How can a small binder grip a surface that mixes oily side chains with charged ones? This site on the bacterial S23 ribosomal protein, formed by helices and neighbouring loops, offers leucine, methionine and aromatic rings alongside lysine, arginine and glutamate. A partner has to cover the nonpolar parts without leaving polar groups buried and unpaired.

Target sequence: MESYKELMVWQKAIELVVKVYQITKTFPQQERYALTSQIQRAVTSIPANIAEGWGRGSTKEYIHHLKISRGSLMELETHLIVAQRLQYILNLESLKLIQQEIEVIGKMLNKLIISLEKRI

Starting binder, 76 residues: DEEKALFLVAFLELLLFLRSDAIERRDAAADGDDDDDDDDDGGAAVDAADAKIRQYERRIRRARRRLRRVERRMAQ

Predicted starting complex, target first:
Amino acid sequence: MESYKELMVWQKAIELVVKVYQITKTFPQQERYALTSQIQRAVTSIPANIAEGWGRGSTKEYIHHLKISRGSLMELETHLIVAQRLQYILNLESLKLIQQEIEVIGKMLNKLIISLEKRI
Amino acid sequence: DEEKALFLVAFLELLLFLRSDAIERRDAAADGDDDDDDDDDGGAAVDAADAKIRQYERRIRRARRRLRRVERRMAQ
Repeated sequence: MESYKELMVWQKAIELVVKVYQITKTFPQQERYALTSQIQRAVTSIPANIAEGWGRGSTKEYIHHLKISRGSLMELETHLIVAQRLQYILNLESLKLIQQEIEVIGKMLNKLIISLEKRI
Repeated sequence: DEEKALFLVAFLELLLFLRSDAIERRDAAADGDDDDDDDDDGGAAVDAADAKIRQYERRIRRARRRLRRVERRMAQ
């Protein structure tokens, strides 16, 4: 169980959660149970599913949960684009860095999924 | 170099999972064997699993070294 914490993709996903929570602090209070909540749910799902897939112990279950993480990563990206167009994001430099990390994590998930699929 | 680093990270993460799976299979084989006096296959299975675990650990160490070299080049 603790060895999933050695995964760089999990470590980067945890860092992404922290950055996304910080950027949502400036969102309007009326989004608290709407866009803000959806963003925070999507981003926390990413490392949670990596860990859950690892914990299930089978290669097929691992691939399944990694794909769920990838889906949540794309959902997060979409919500951040919406937040940007609504002008909720004040620090655009932070958004740029978050978007770069989303791309890195996505590439890591894709390559890991492909590698595991070759083993089944 | 950036693509090579991503490949090595994915490869390393695959190896970590395979090592974890091999440990689970070794532990399952060890638990089942304690109940069978007439069958020596359980001891051989544990030994084979241990060998595979050591192989994955060696490959993990090699992959980490390669990744460090790539990362140093990227920092220059």

The structures here are computed, and every effect on binding comes from a calculation on the interface, not from an experiment. Each round alters the baseline, the best design so far, which at the outset meets the target through its first helix.

Round 1. What does the binder substitution Glu13→Gln do?

Prediction: Modelled affinity falls sharply. Glu13 lies against the target's Leu7 and Val9 and hydrogen-bonds to the backbone of Met8 and Val9. With glutamine, the binder has no reliable placement. The two side chains are nearly the same shape, so the negative charge probably matters: a carboxylate is a strong acceptor for backbone NH groups.

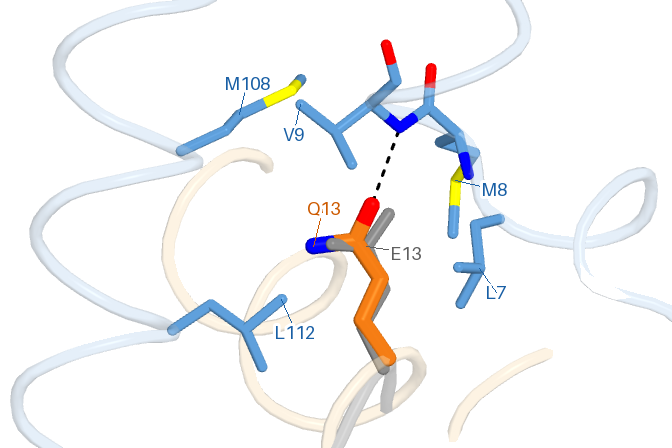
Glu13→Gln near target Leu7, Met8 and Val9, with the old side chain gray, the new one orange and target residues blue. In every panel, a dashed line is a polar contact in that particular model; only those that persist from model to model count as bonds in the text.

Round 2. How does the binder fare with Ala10→Trp?

Prediction: It comes out far behind. Ala10 rests its methyl group against target Lys111, and the tryptophan version cannot be positioned with confidence. A likely reason is that the helices approach too closely here to admit a double ring.

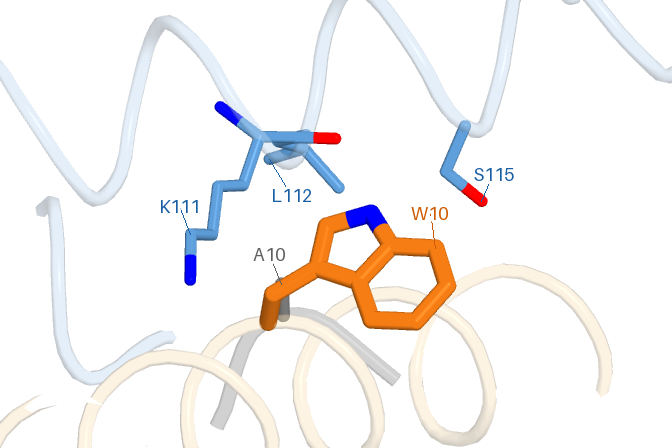
Ala10→Trp beside target Lys111, Leu112 and Ser115.

Round 3. What follows from Val9→Lys?

Prediction: The modelled interaction gets much weaker. The binder's Val9 makes a nonpolar contact with target Met8, while the lysine variant finds no dependable binding arrangement. A charged group is presumably a poor partner for methionine.

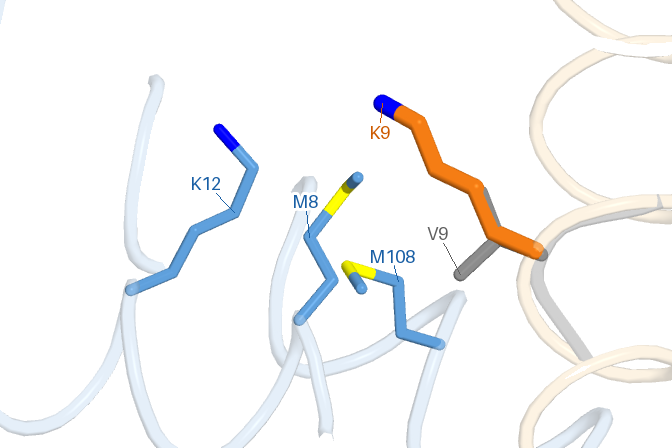
Val9→Lys laid onto the earlier pose, with target Met8, Lys12 and Met108.

Round 4. What happens with Phe17→Leu?

Prediction: Computed affinity drops a long way. The binder's Phe17 sits among target Trp54, Thr59, Tyr62 and Leu116, and with leucine the complex becomes uncertain. Leucine is also hydrophobic, which suggests that this partly aromatic patch needs the size or flat face of a ring.

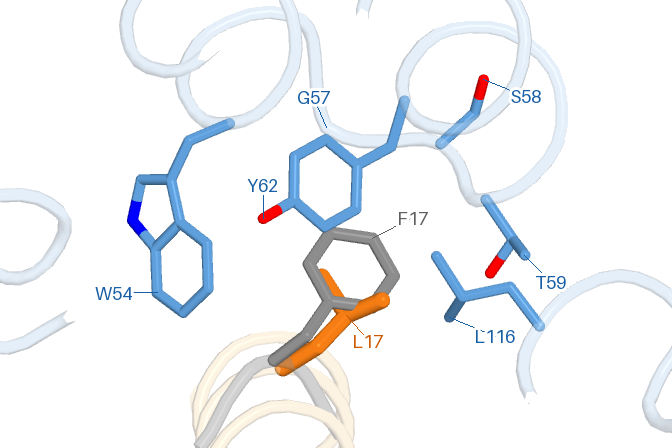
Phe17→Leu among target Trp54, Thr59, Tyr62 and Leu116.

Round 5. Where does Asp21→Val leave the design?

Prediction: Far behind the baseline, with no trustworthy model of the complex. The binder's Asp21 only grazes target Gly57, so its contacts do not explain a loss this large.

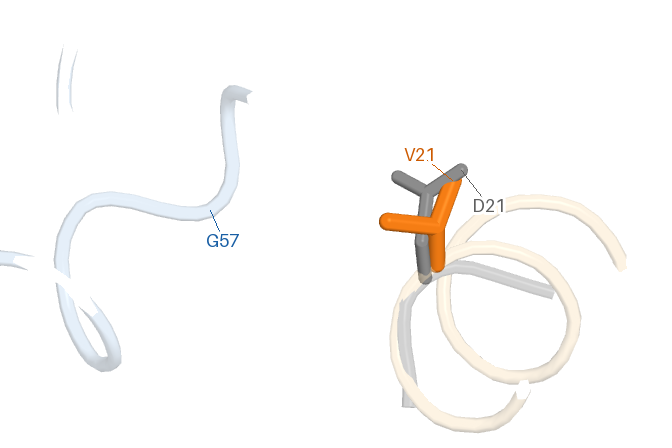
Asp21→Val laid onto the earlier pose near target Gly57.

Round 6. What is the effect of Phe17→Val?

Prediction: Expected affinity again falls steeply, and the binder's placement is unresolved. Valine is smaller still than leucine and probably cannot span the space that phenylalanine occupies between target Trp54, Tyr62 and Leu116.

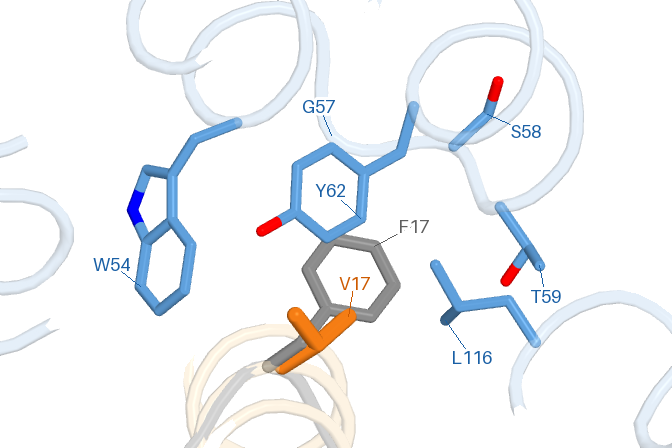
Phe17→Val laid onto the earlier pose, facing target Trp54, Tyr62 and Leu116.

Round 7. How do Glu13→Val and Asp21→Ser work together?

Prediction: The pair comes out far behind, without a credible pose. Valine's side chain cannot reproduce Glu13's hydrogen bonds to the target backbone, and serine removes a charge near target Gly57. Both positions have already proved sensitive, so either substitution could be responsible.

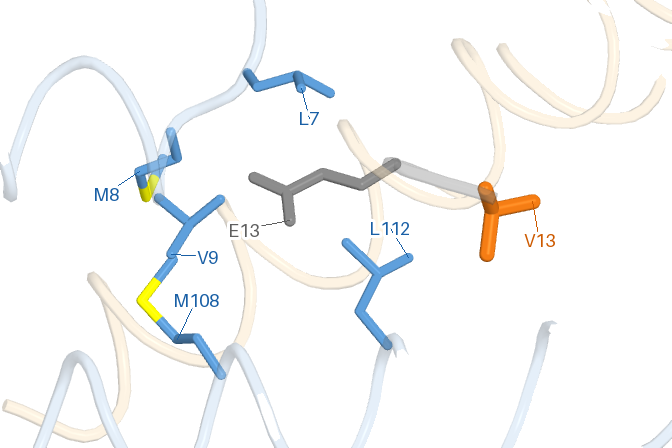
Glu13→Val laid onto the earlier pose beside target Leu7, Met8 and Val9.

Round 8. What does Phe17→Trp do?

Prediction: The modelled interaction gets stronger. Tryptophan keeps the contacts with target Trp54, Thr59, Tyr62 and Leu116, reaches the loop residues Gly57 and Ser58, and adds a hydrogen bond to Thr59. Its broader ring system and NH donor plausibly suit a hydrophobic patch with a polar rim. Trp17 joins the baseline.

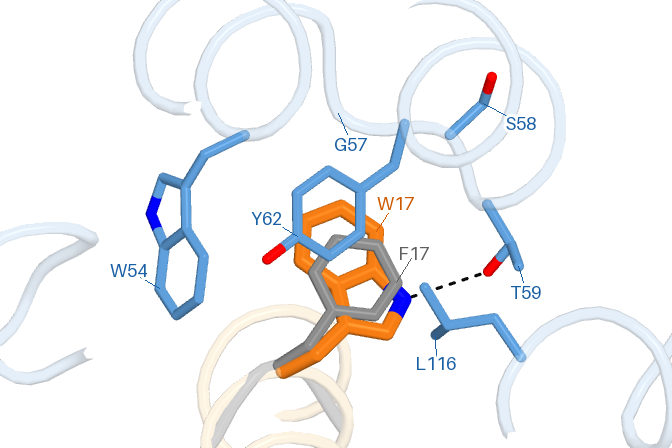
Phe17→Trp with target Trp54, Gly57, Ser58, Thr59, Tyr62 and Leu116.

Round 9. What comes of combining Leu6→Ala with Glu13→Arg?

Prediction: Computed affinity falls heavily, and no clear pose emerges. The binder's Leu6 lies across target Lys107, Met108 and Lys111, whose long side chains offer nonpolar surface that alanine would cover poorly. Arginine reverses the charge at position 13 and cannot accept the backbone hydrogen bonds. The two effects cannot be separated here.

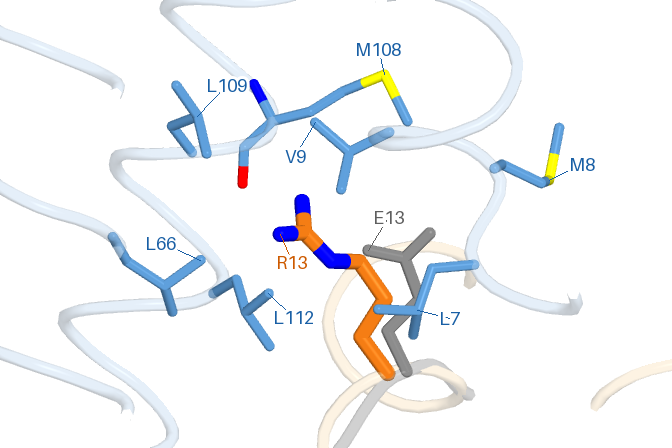
Glu13→Arg laid onto the earlier pose near target Leu7, Met8, Val9 and Leu112.

Round 10. And if Glu13→Arg is paired with Arg19→Lys?

Prediction: This design also lands far behind and cannot be placed reliably. The binder's Arg19 forms a salt bridge with target Glu6, and lysine at least keeps the charge needed for one. Arg13, shared with the previous round, is the likelier cause, though it is not tested alone.

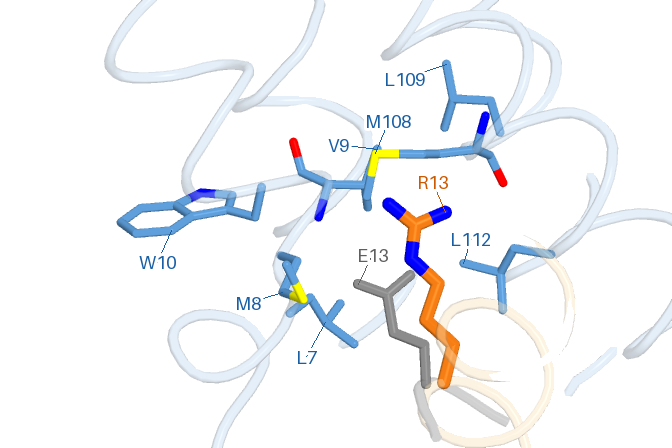
Glu13→Arg laid onto the earlier pose, with target Leu7, Met8, Val9 and Trp10.

Round 11. How does the binder respond to Val9→Ile and Glu24→Arg?

Prediction: Modelled affinity rises. Isoleucine preserves the contact with target Met8 and offers one more carbon for packing. Arg24 settles against target Gly57, which glutamate only brushed. Either could supply the gain, and both enter the baseline.

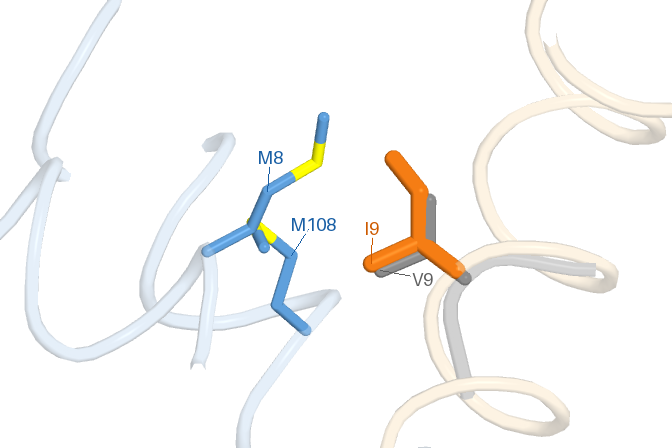
Val9→Ile beside target Met8 and Met108.

Round 12. What do Glu3→Gln and Glu71→Arg bring?

Prediction: A much weaker modelled interaction, in a different pose. The binder's Glu3 had a salt bridge with target Lys111, whereas Gln3 ends up against Ser58, elsewhere on the site. On the binder's second helix, Glu71 skimmed target Met8, and Arg71 has no lasting contact. Removing the salt bridge or making the binder more positive may favor the shift, but neither substitution is isolated.

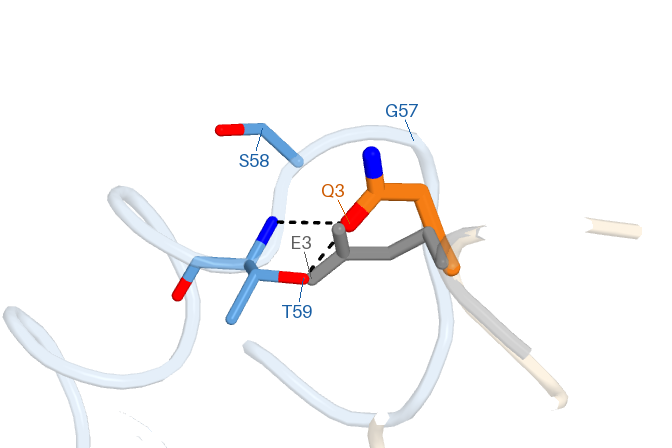
Glu3→Gln with the old binder laid onto the new pose, near target Gly57, Ser58 and Thr59.

Round 13. What is the result of Ala10→Gly with Trp17→Phe?

Prediction: The design comes out behind. Phenylalanine gives up target Gly57, Ser58 and the hydrogen bond to Thr59, undoing what round 8 added. Gly10 loses alanine's contact with target Lys111 and only just reaches Leu112, and the binder's Leu6 also leaves Lys111. Glycine tends to loosen helices, so it may add to the loss, but its share is unknown.

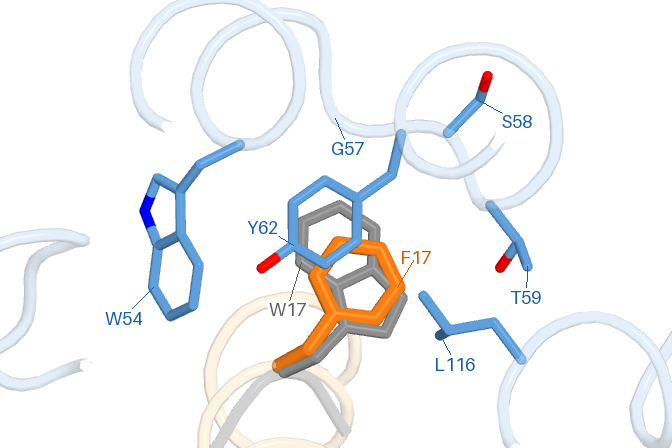
Trp17→Phe among target Trp54, Gly57, Ser58, Thr59 and Tyr62.

Round 14. What changes with Arg19→Lys and Arg24→Ser?

Prediction: Computed affinity stays about level. In this baseline, Arg19 forms a salt bridge with target Glu2 and Arg24 lies against Gly57, and neither replacement keeps a steady contact. These peripheral interactions therefore seem dispensable, which hints that Ile9 mattered more in round 11. The baseline keeps both arginines.

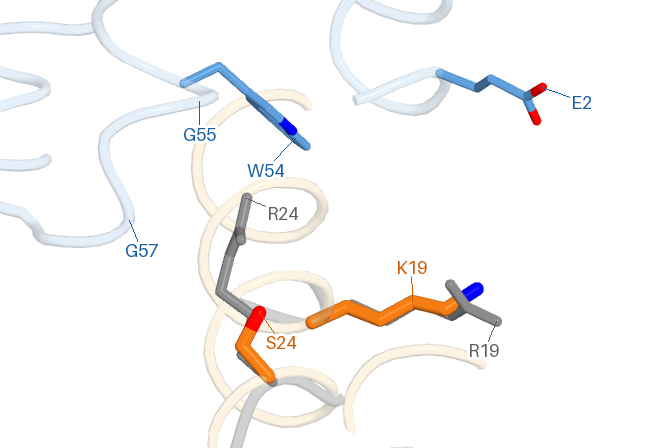
Arg19→Lys and Arg24→Ser near target Glu2, Trp54 and Gly57.

Round 15. What about Gly42→Asp together with Gln55→Phe?

Prediction: The modelled interaction is essentially unchanged. Both positions are on the binder's second helix and make no persistent contact with the target before or after, so the new charge and ring have no apparent partner there. Neither is kept.

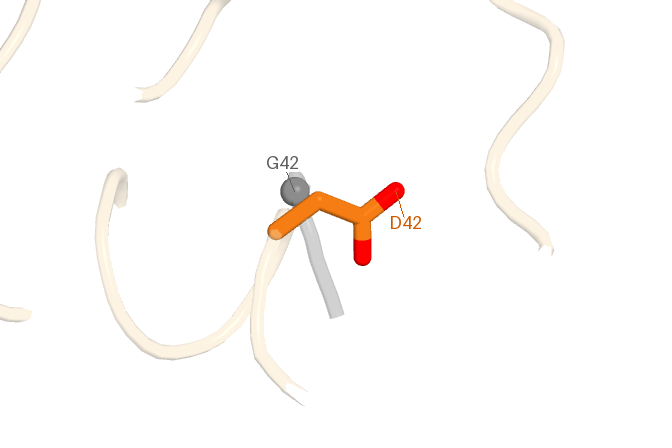
Gly42→Asp, with no target residue close enough to be drawn.

Round 16. How does Trp17→Ile turn out?

Prediction: Expected affinity falls sharply, leaving the pose in doubt. Isoleucine has neither a ring to lay against target Trp54 and Tyr62 nor a side-chain donor for Thr59. Together with leucine and valine, it suggests that hydrophobicity alone is not enough at binder position 17.

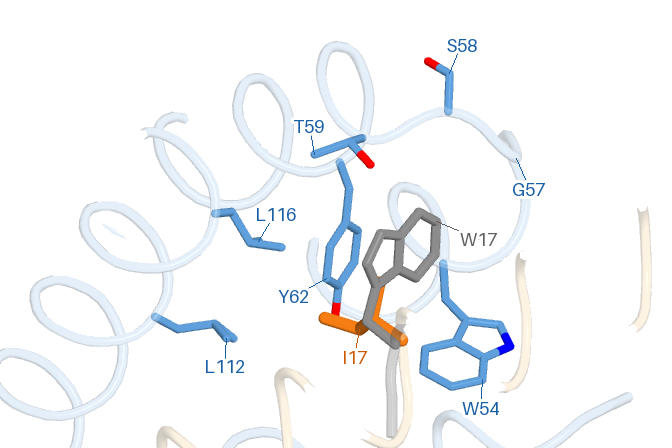
Trp17→Ile facing target Trp54, Thr59, Tyr62 and Leu116.

Round 17. What happens with Ala10→Phe?

Prediction: The binder comes out far behind. Phenylalanine touches target Leu112 and Ser115 as well as Lys111, and elsewhere the binder's Glu13 gains packing on Met8 and its Arg64 a salt bridge with Glu6. However, binder Glu3 loses its salt bridge with Lys111, and Leu6 comes away from Lys107 and Lys111. The ring seems to wedge that end of the helix off the target, so new contacts need not mean a better fit.

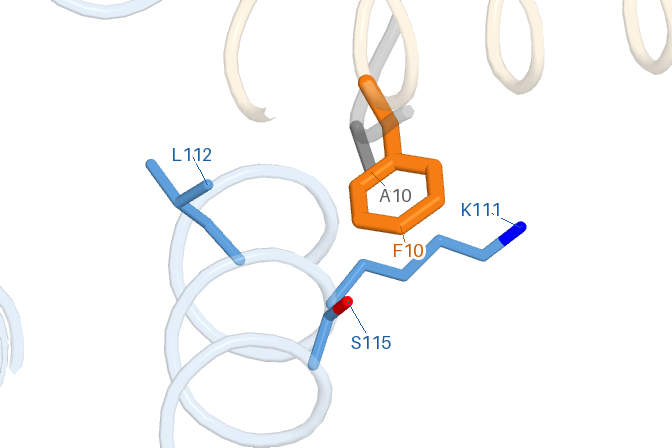
Ala10→Phe against target Lys111, Leu112 and Ser115.

Round 18. What does Leu16→Lys do?

Prediction: The modelled interaction gets weaker. The binder's Leu16 packs against target Glu6. Lysine might be expected to pair with that acid, but it hydrogen-bonds to the Glu6 backbone instead. That bond apparently does not repay the lost nonpolar packing.

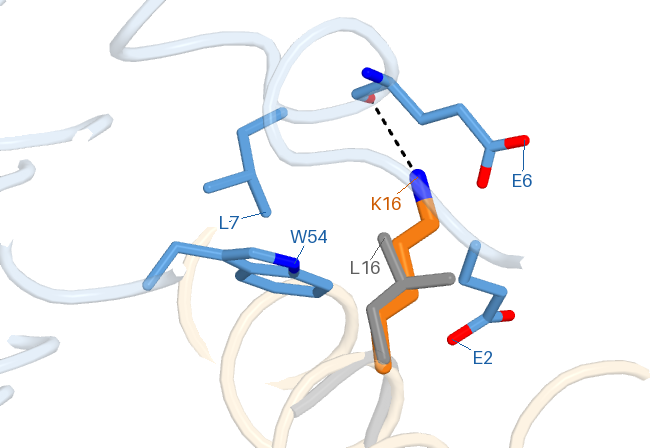
Leu16→Lys near target Glu2, Glu6, Leu7 and Trp54.

Round 19. How do Glu13→Asp and Ser20→His fare together?

Prediction: Computed affinity rises, and both join the baseline. The shorter Asp13 keeps the carboxylate and the hydrogen bonds to the backbone of target Met8 and Val9. It packs against Leu7, Met8 and Leu112, where glutamate touched Leu7 and Val9. His20 retains serine's contact with target Trp54, adds a hydrogen bond to its backbone, and both touches and hydrogen-bonds to Glu2.

Elsewhere, the binder's Leu12 meets target Met8, Leu16 meets Trp54 and Ile23 meets Glu2, while the salt bridge from Glu3 to Lys111 disappears. The helix may be seating more snugly, but the credit cannot be divided between the two substitutions.

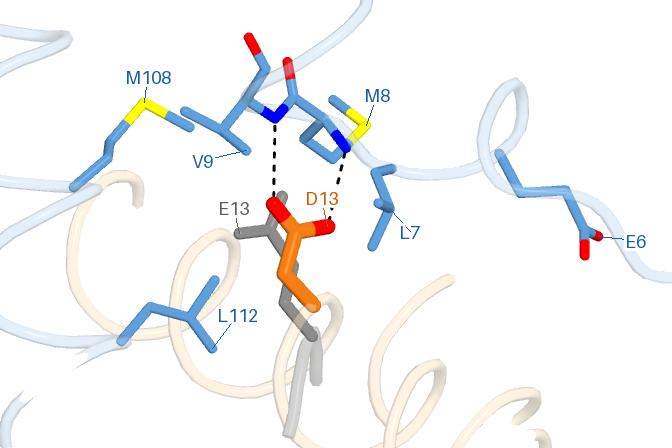
Glu13→Asp beside target Leu7, Met8, Val9 and Leu112.

The design from round 19 is the best overall. It carries Val9→Ile, Glu13→Asp, Phe17→Trp, Ser20→His and Glu24→Arg, has a confidently modelled interface, and comes out far ahead of the start in the prediction.

Final binder: DEEKALFLIAFLDLLLWLRHDAIRRRDAAADGDDDDDDDDDGGAAVDAADAKIRQYERRIRRARRRLRRVERRMAQ

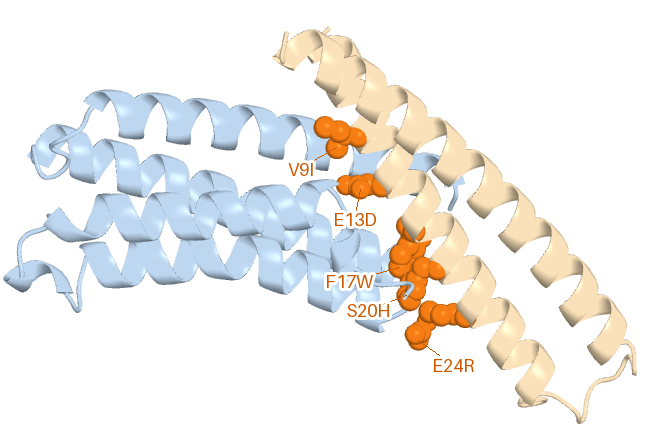
The whole final complex, with the target pale blue, the binder pale orange and side chains that differ from the start as orange spheres.

What, then, does this target want? The predictions favor a helix with two anchors. One is a large aromatic at binder position 17, ideally tryptophan, which lies among target Trp54, Tyr62 and Leu116 and hydrogen-bonds to Thr59. The other is an acidic side chain at 13 that engages the backbone of target Met8 and Val9.

Around these, the models favor alanine at binder position 10, close against target Lys111, and nonpolar residues at 9 and 16: isoleucine toward Met8 and Met108, and leucine toward Glu6, Leu7 and Trp54. The binder's Leu6, Leu12, Leu14 and Leu18 extend the packing, though none is tested alone. Histidine at 20 offers hydrogen bonds to target Glu2 and Trp54, with a benefit seen only alongside Asp13. The arginines at 19 and 24 appear less important, and the second helix contributes just a salt bridge from Arg64 to target Glu6.

The predictions argue against aliphatic residues at binder position 17, neutral or positive ones at 13, bulky rings at 10 and lysine at 9 or 16. They also favor leaving Asp21 in place, although its contacts do not show why.